Biochemist: The target is the MH2 domain of human SMAD6, or Mothers against decapentaplegic homolog 6, and the binder is a 71-residue minibinder.

Target sequence: WCSVAYWEHRTRVGRLYAVYDQAVSIFYDLPQGSGFCLGQLNLEQRSESVRRTRSKIGFGILLSKEPDGVWAYNRGEHPIFVNSPTLDAPGGRALVVRKVPPGYSIKVFDFERSGLQHAPEPDAADGPYDPNSVRISFAKGWGPCYSRQFITSCPCWLEILLNNPR

Starting binder: RWVRFGNDVYPAEAYLEYMREHGITSAEAYLAFIRREDRELAEYYSSPEFQREFLRFARAVLRFGEELDAQ

Structure prediction before any mutation:
Amino acid sequence: WCSVAYWEHRTRVGRLYAVYDQAVSIFYDLPQGSGFCLGQLNLEQRSESVRRTRSKIGFGILLSKEPDGVWAYNRGEHPIFVNSPTLDAPGGRALVVRKVPPGYSIKVFDFERSGLQHAPEPDAADGPYDPNSVRISFAKGWGPCYSRQFITSCPCWLEILLNNPR
Amino acid sequence: RWVRFGNDVYPAEAYLEYMREHGITSAEAYLAFIRREDRELAEYYSSPEFQREFLRFARAVLRFGEELDAQ
Repeated sequence: WCSVAYWEHRTRVGRLYAVYDQAVSIFYDLPQGSGFCLGQLNLEQRSESVRRTRSKIGFGILLSKEPDGVWAYNRGEHPIFVNSPTLDAPGGRALVVRKVPPGYSIKVFDFERSGLQHAPEPDAADGPYDPNSVRISFAKGWGPCYSRQFITSCPCWLEILLNNPR
Repeated sequence: RWVRFGNDVYPAEAYLEYMREHGITSAEAYLAFIRREDRELAEYYSSPEFQREFLRFARAVLRFGEELDAQ
């Protein structure tokens, strides 16, 4: 029902993780855990910011498909930050990045609100935009309320690519 | 209005408001401000690819601001 990409800034690390089961764990280190293990994605060179943020992923998240949408449960000891087009205000002029504390869940994509999304007006940039996607950053928020203005300024983040938002 | 940066889009109104709240009046000043605000990312912000795309984004936001002020 989705594919998960793991990013460090502008670099995709590893291959897309395909999710067929109703739920998936995405983690750095989870005892006897199965799912998308980010801790096994070794690179010879990482920035210090990325190394510190990777150490904060921990038990990570549980991502699940429910009748009303996609839900993320924060199993880690640090906040996660989430955005999708269904979290922005309809016809909106604001980027809504939600902070999810340890032990909390949030609906990161609302199936009923799919299709009420804003249309982008690209300014001469050529590139993909997927309105059926979710962005989840570990430990670091982004947007106009943060020093990290864009998702690619986040050291460790996930892109959830929904196959069919139903 | 939503402006592209990388594979995503960002609301020009919110970013224009951020620039105005911090007294940022040019794309170059915005880049300098961001590089100063997050020194932990200094190497990432020094990338020519990042800077080129950032300046294009910032100029698009300022262009939107000029259009808005002309109404």

What is the site like?

Structural biologist: It is mostly loops. The target offers nonpolar surface at L95, Y129, P144 and F150, polar groups at Q149, T152 and S153, and charges that include R10, R52, R135, R148 and E159. Every structure and outcome here is computed, with nothing measured experimentally.

Biochemist: What would you anticipate for binding with N7R/L41S in the binder?

Structural biologist: A large predicted improvement. Binder loop residue N7 only grazes the target, whereas R7 rests against target W7 and forms a salt bridge with E159, despite the like charge of nearby R135. L41S gives up packing against target H9, R148 and S153, but binder E40 gains a salt bridge to target K140, and binder Y45 a hydrogen bond to target S153. The smaller serine may let its neighbours settle, though either substitution could drive the gain. Both carry forward in the running best.

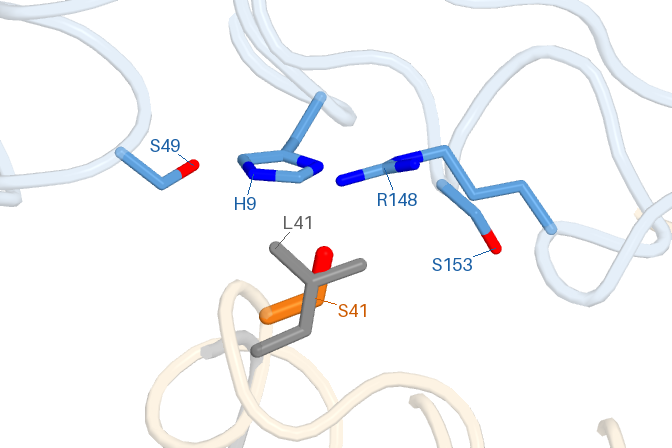
L41S is shown beside target H9, R148 and S153, with the old side chain gray, the new one orange and target residues blue. The close-ups each come from a single predicted structure, whose polar contacts are dashed; some don't hold up in repeat predictions, and the text doesn't count them.

Biochemist: Would I34N/Y44F strengthen the binder's grip?

Structural biologist: No, the modelled grip is far weaker, so both are dropped. I34N loses nonpolar packing against target Q149. Binder Y44, in the third helix, hydrogen-bonds to target R10 and T152 and also lies against H9 and S153. Phenylalanine lacks the hydroxyl and keeps only the H9 contact. Either loss could matter.

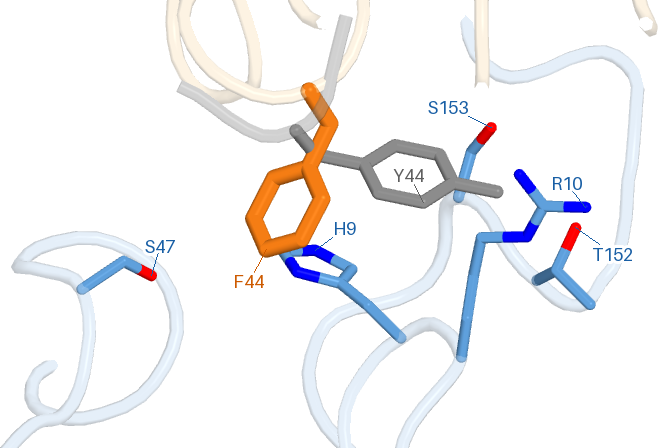
Y44F is shown with target H9, R10, T152 and S153.

Biochemist: Up, down or flat: binding after Y15T/E43Q?

Structural biologist: Sharply down in the prediction, and the running best stands. From the first helix, binder Y15 covers target P144 and Q149 and hydrogen-bonds to the Q149 backbone. The short threonine hardly reaches P144, and binder Y18 loses its contact with Q149 too. Binder position 43 only skims target S47 either way, so I suspect the missing tyrosine.

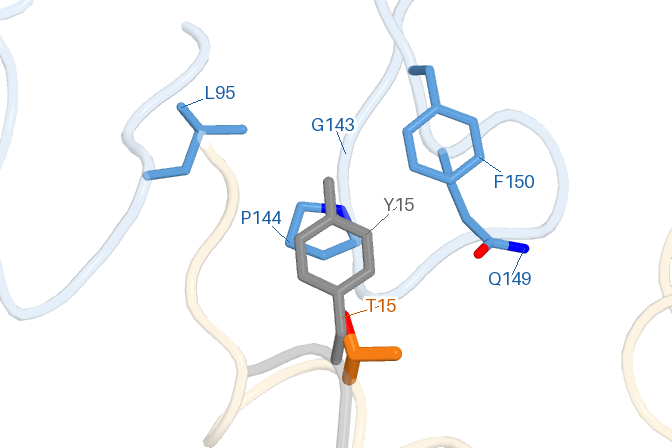
Y15T is shown with target P144, Q149 and F150.

Biochemist: True or false: V9E would boost affinity.

Structural biologist: False; predicted affinity slips slightly, so valine stays. On the binder's second strand, V9 sits against target P122 and Y129, while glutamate merely brushes D126, P128 and Y129. A carboxylate probably suits those rings less well, especially with an aspartate nearby.

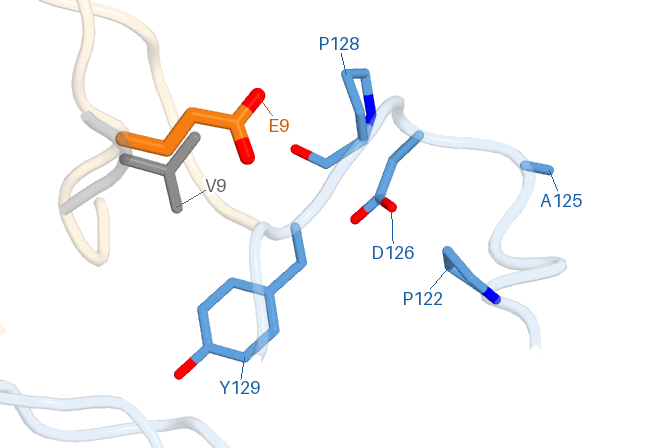
V9E is shown with target P122, D126, P128 and Y129.

Biochemist: Would you classify binding with Y10F/P11Q as increased, decreased or unchanged?

Structural biologist: Greatly decreased, as modelled, and neither is kept. Binder Y10, also on the second strand, touches target L95 and F150 and hydrogen-bonds to the I151 backbone. Phenylalanine retains only F150. Binder P11 fits against target A94 and L95, whereas glutamine makes just glancing contact with G92 and R93. Both positions let go of L95, and their effects cannot be separated.

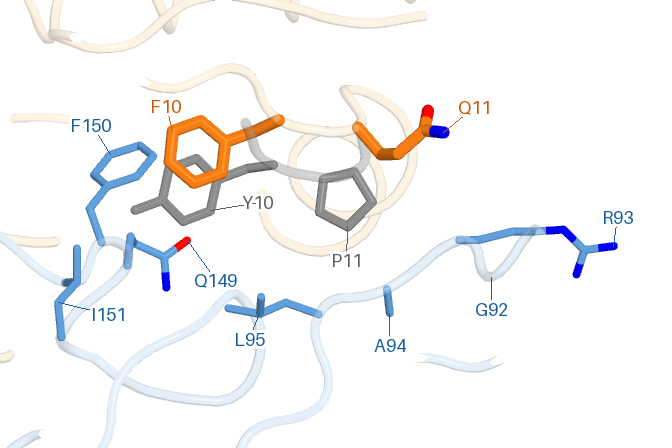
Y10F/P11Q is shown with target A94, L95, F150 and I151.

Biochemist: What is the impact of R1Y/Y10S on binding strength?

Structural biologist: Predicted strength falls steeply, leaving the running best in place. Beforehand, binder R1 forms a salt bridge with target D123, and binder Y10 engages target L95, F150 and I151. The new design cannot be placed reliably on the target, so its contacts are unknown. Serine seems too short to replace the tyrosine, but R1Y may contribute.

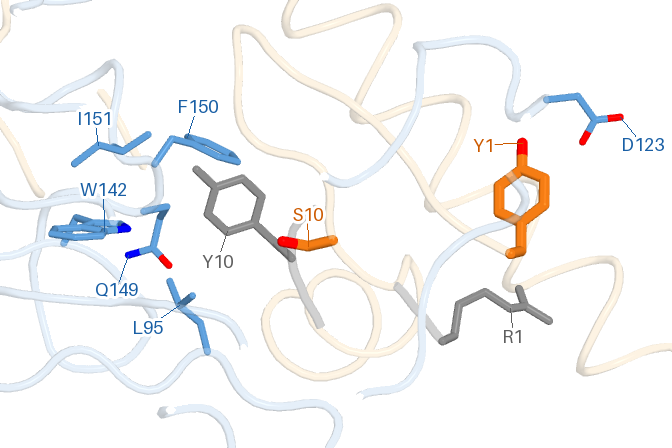
R1Y/Y10S is shown with target L95, D123, F150 and I151.

Biochemist: What outcome would you expect from R4W?

Structural biologist: A predicted decline, so arginine stays. From the first strand, binder R4 donates hydrogen bonds to the backbone of target D126, G127 and P128. Tryptophan loses these and leans on target P122 and D126, while binder A14 and I34 lose their contacts with target P144 and Q149. The bulky ring may shift how the binder sits.

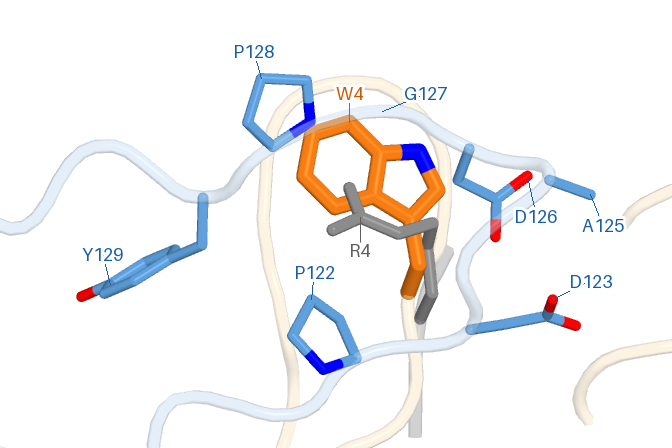
R4W is shown with target P122, D126, G127 and P128.

Biochemist: Would Y10W/Y15L tighten the hold on the target?

Structural biologist: No, the computed hold is much weaker, and both are discarded. The binder's tyrosines hydrogen-bond to the backbone of target I151 and Q149, and no trustworthy bound arrangement emerges without them. Tryptophan is larger and places its donor differently, while leucine's side chain has none. I infer that hydrophobic bulk alone is insufficient for at least one of these positions.

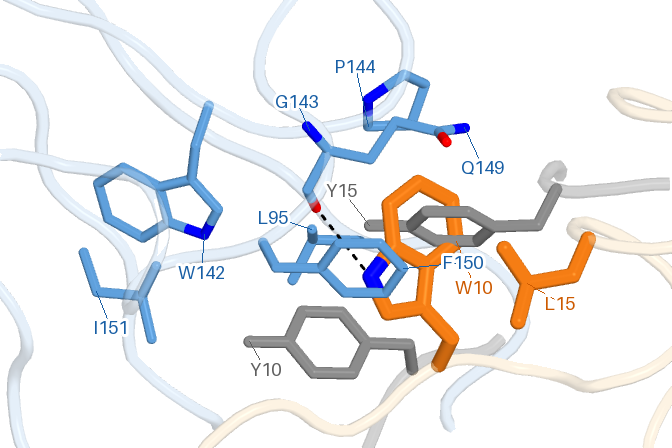
Y10W/Y15L is shown with target L95, P144, Q149, F150 and I151.

Biochemist: Is binding up, down or flat after V9L/L55F?

Structural biologist: Slightly up, by prediction, and both join the running best. Binder L9 keeps valine's contact with target Y129 and meets P120 in place of P122. Binder position 55, in the fourth helix, has no consistent target contact before or after, although binder F50 now reaches target F150. The longer leucine may fill its nonpolar patch better, but an indirect effect of L55F is possible too.

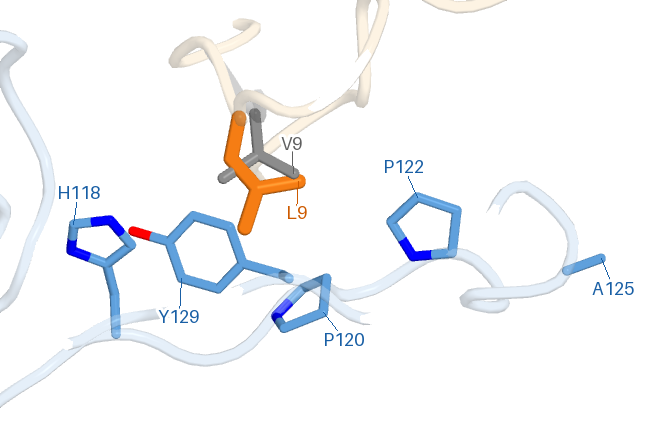
V9L is shown with target P120, P122 and Y129.

Biochemist: True or false: E13L/R39P would raise affinity.

Structural biologist: False; expected affinity goes down, so neither is retained. Neither binder position, in the first helix and a loop respectively, holds a steady target contact before or after, so direct contacts don't explain it. Binder E40 does lose its salt bridge to target R148, perhaps because the adjacent proline constrains the loop.

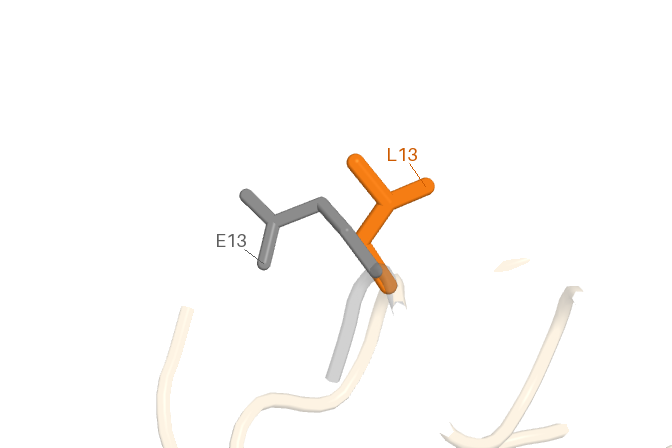
E13L is shown, with no target residue near enough to be drawn.

Biochemist: How would you classify binding with R4Q: increased, decreased or unchanged?

Structural biologist: Essentially unchanged in the prediction, and arginine stays. Binder R4 touches target D126 and hydrogen-bonds to the G127 backbone, whereas glutamine simply rests on P128. That bond therefore seems dispensable, which suggests that tryptophan's trouble here is its size or shape.

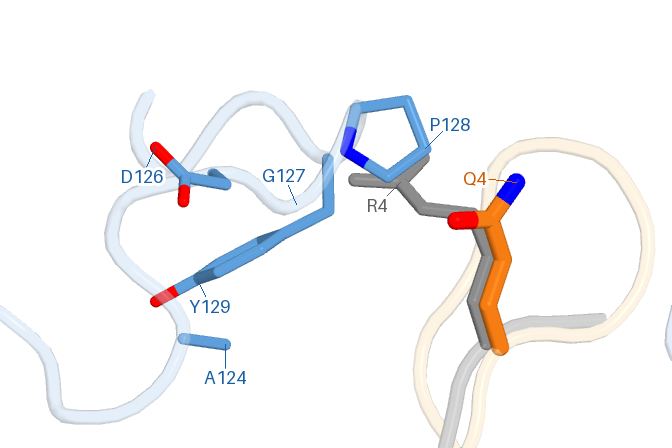
R4Q is shown with target D126, G127 and P128.

Biochemist: What impact does S41Q/F50V have on binding strength?

Structural biologist: Predicted strength decreases, and the running best stands. In its loop, binder Q41 makes more contact than serine, lying against target R148 and hydrogen-bonding to the S147 backbone, but binder D38 loses its packing against R148. Meanwhile F50V, in the binder's fourth helix, trades target F150 for R10. Lost aromatic packing or a crowded loop could outweigh the new hydrogen bond.

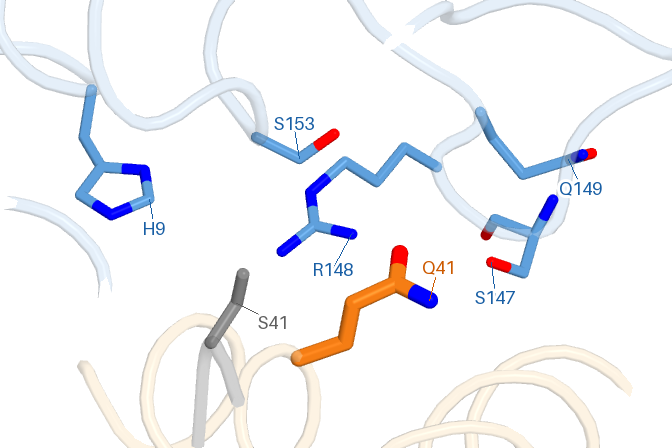
S41Q is shown with target S147, R148 and S153.

Biochemist: What would you anticipate from F5L/E37Y?

Structural biologist: A modelled decline, so both are dropped. Leucine at binder position 5, on the first strand, still touches target F150, and binder position 37 only grazes target S147 either way. Binder Y10 loses target L95, hinting that the F5 ring supports the surrounding packing, though the cause is unresolved.

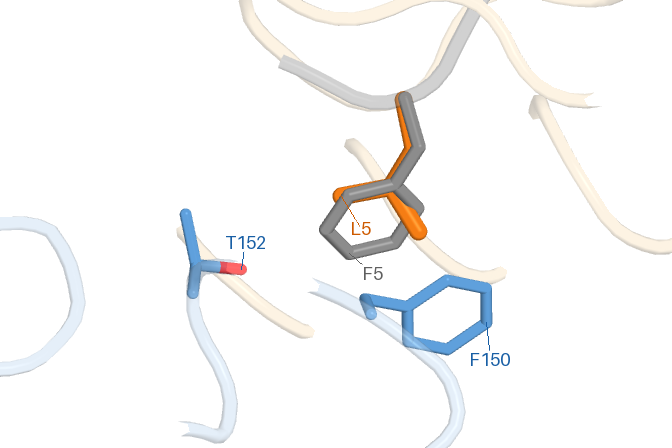
F5L is shown with target F150 and T152.

Biochemist: Would E40W strengthen the grip?

Structural biologist: No, predicted binding stays roughly where it is, and glutamate remains. Binder loop residue E40 forms salt bridges with target R52 and R148, while tryptophan lies against E48 and R52. The new packing may offset the lost charge pairs.

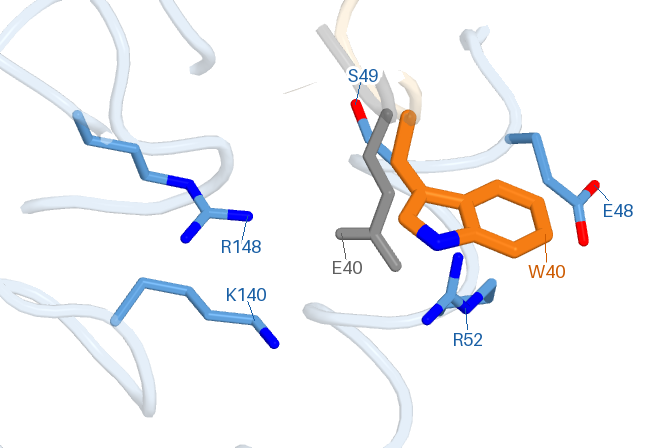
E40W is shown with target E48, R52 and R148.

Biochemist: Up, down or flat after Y44N?

Structural biologist: Flat, as computed, so tyrosine stays. Asparagine gives up the ring's packing and its hydrogen bond to target T152, but hydrogen-bonds to target R10. A polar contact may compensate for the ring here, an option that phenylalanine's side chain lacks.

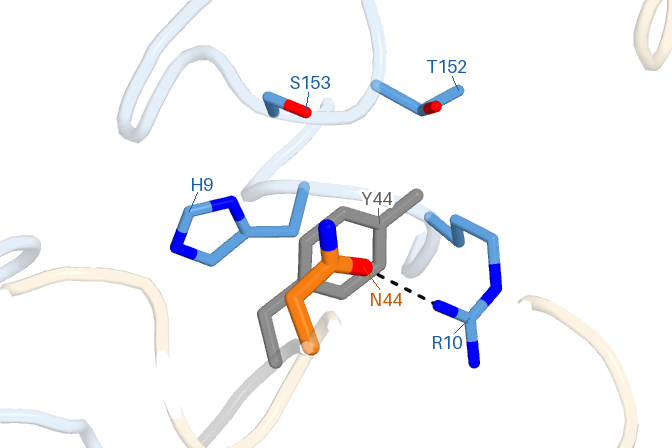
Y44N is shown with target H9, R10, T152 and S153.

Biochemist: True or false: E21A would boost affinity.

Structural biologist: True, predicted affinity rises slightly, making this the running best. Neither residue at binder position 21 touches the target steadily, so contacts offer no explanation. Alanine might simply favor the first helix.

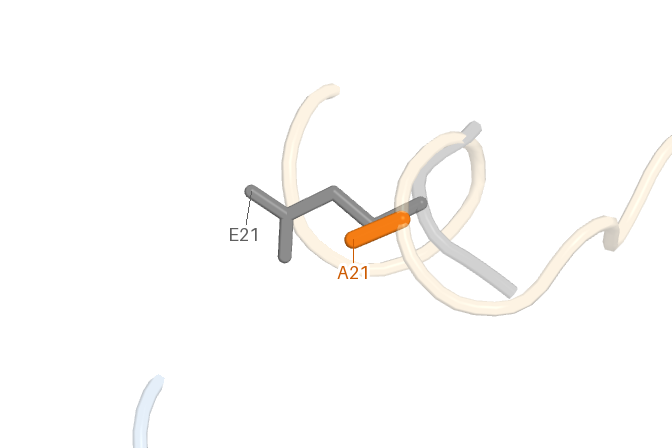
E21A is shown, with no target residue near enough to be drawn.

Biochemist: Which design is best overall?

Structural biologist: The one carrying N7R/V9L/E21A/L41S/L55F. It is predicted to bind far better than the start, with a confidently modelled interface.

Its sequence: RWVRFGRDLYPAEAYLEYMRAHGITSAEAYLAFIRREDRESAEYYSSPEFQREFFRFARAVLRFGEELDAQ

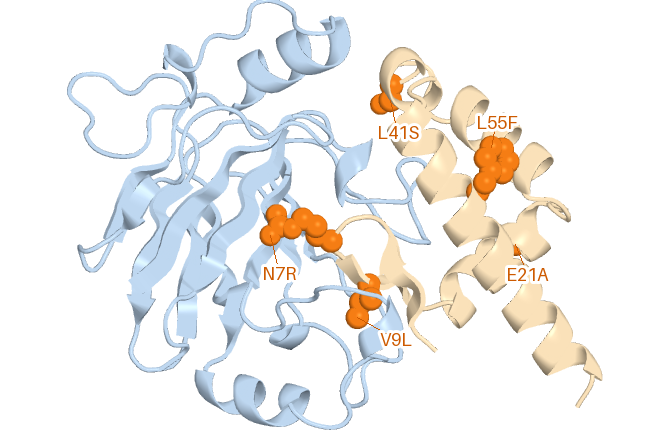
The final complex has the target in pale blue and the binder in pale orange, with side chains that differ from the start as orange spheres.

Biochemist: What does this target want from a binder?

Structural biologist: The predictions favor tyrosines at binder positions 10 and 15, combining packing with hydrogen bonds to the backbone of target I151 and Q149. Binder F5, F50, F54 and F57 surround target F150, while binder Y18, Y30 and I34 meet target Q149. The predictions also favor a nonpolar binder residue at 9, proline at 11, arginine at 7 facing target E159, and a small residue at 41, although much of this evidence comes from paired substitutions.

Binder positions 4, 40 and 44 are more forgiving, accepting glutamine, tryptophan and asparagine respectively. The predictions argue against a bulky ring at 4, a negative charge at 9, and combinations that remove the tyrosine at 10 or 15.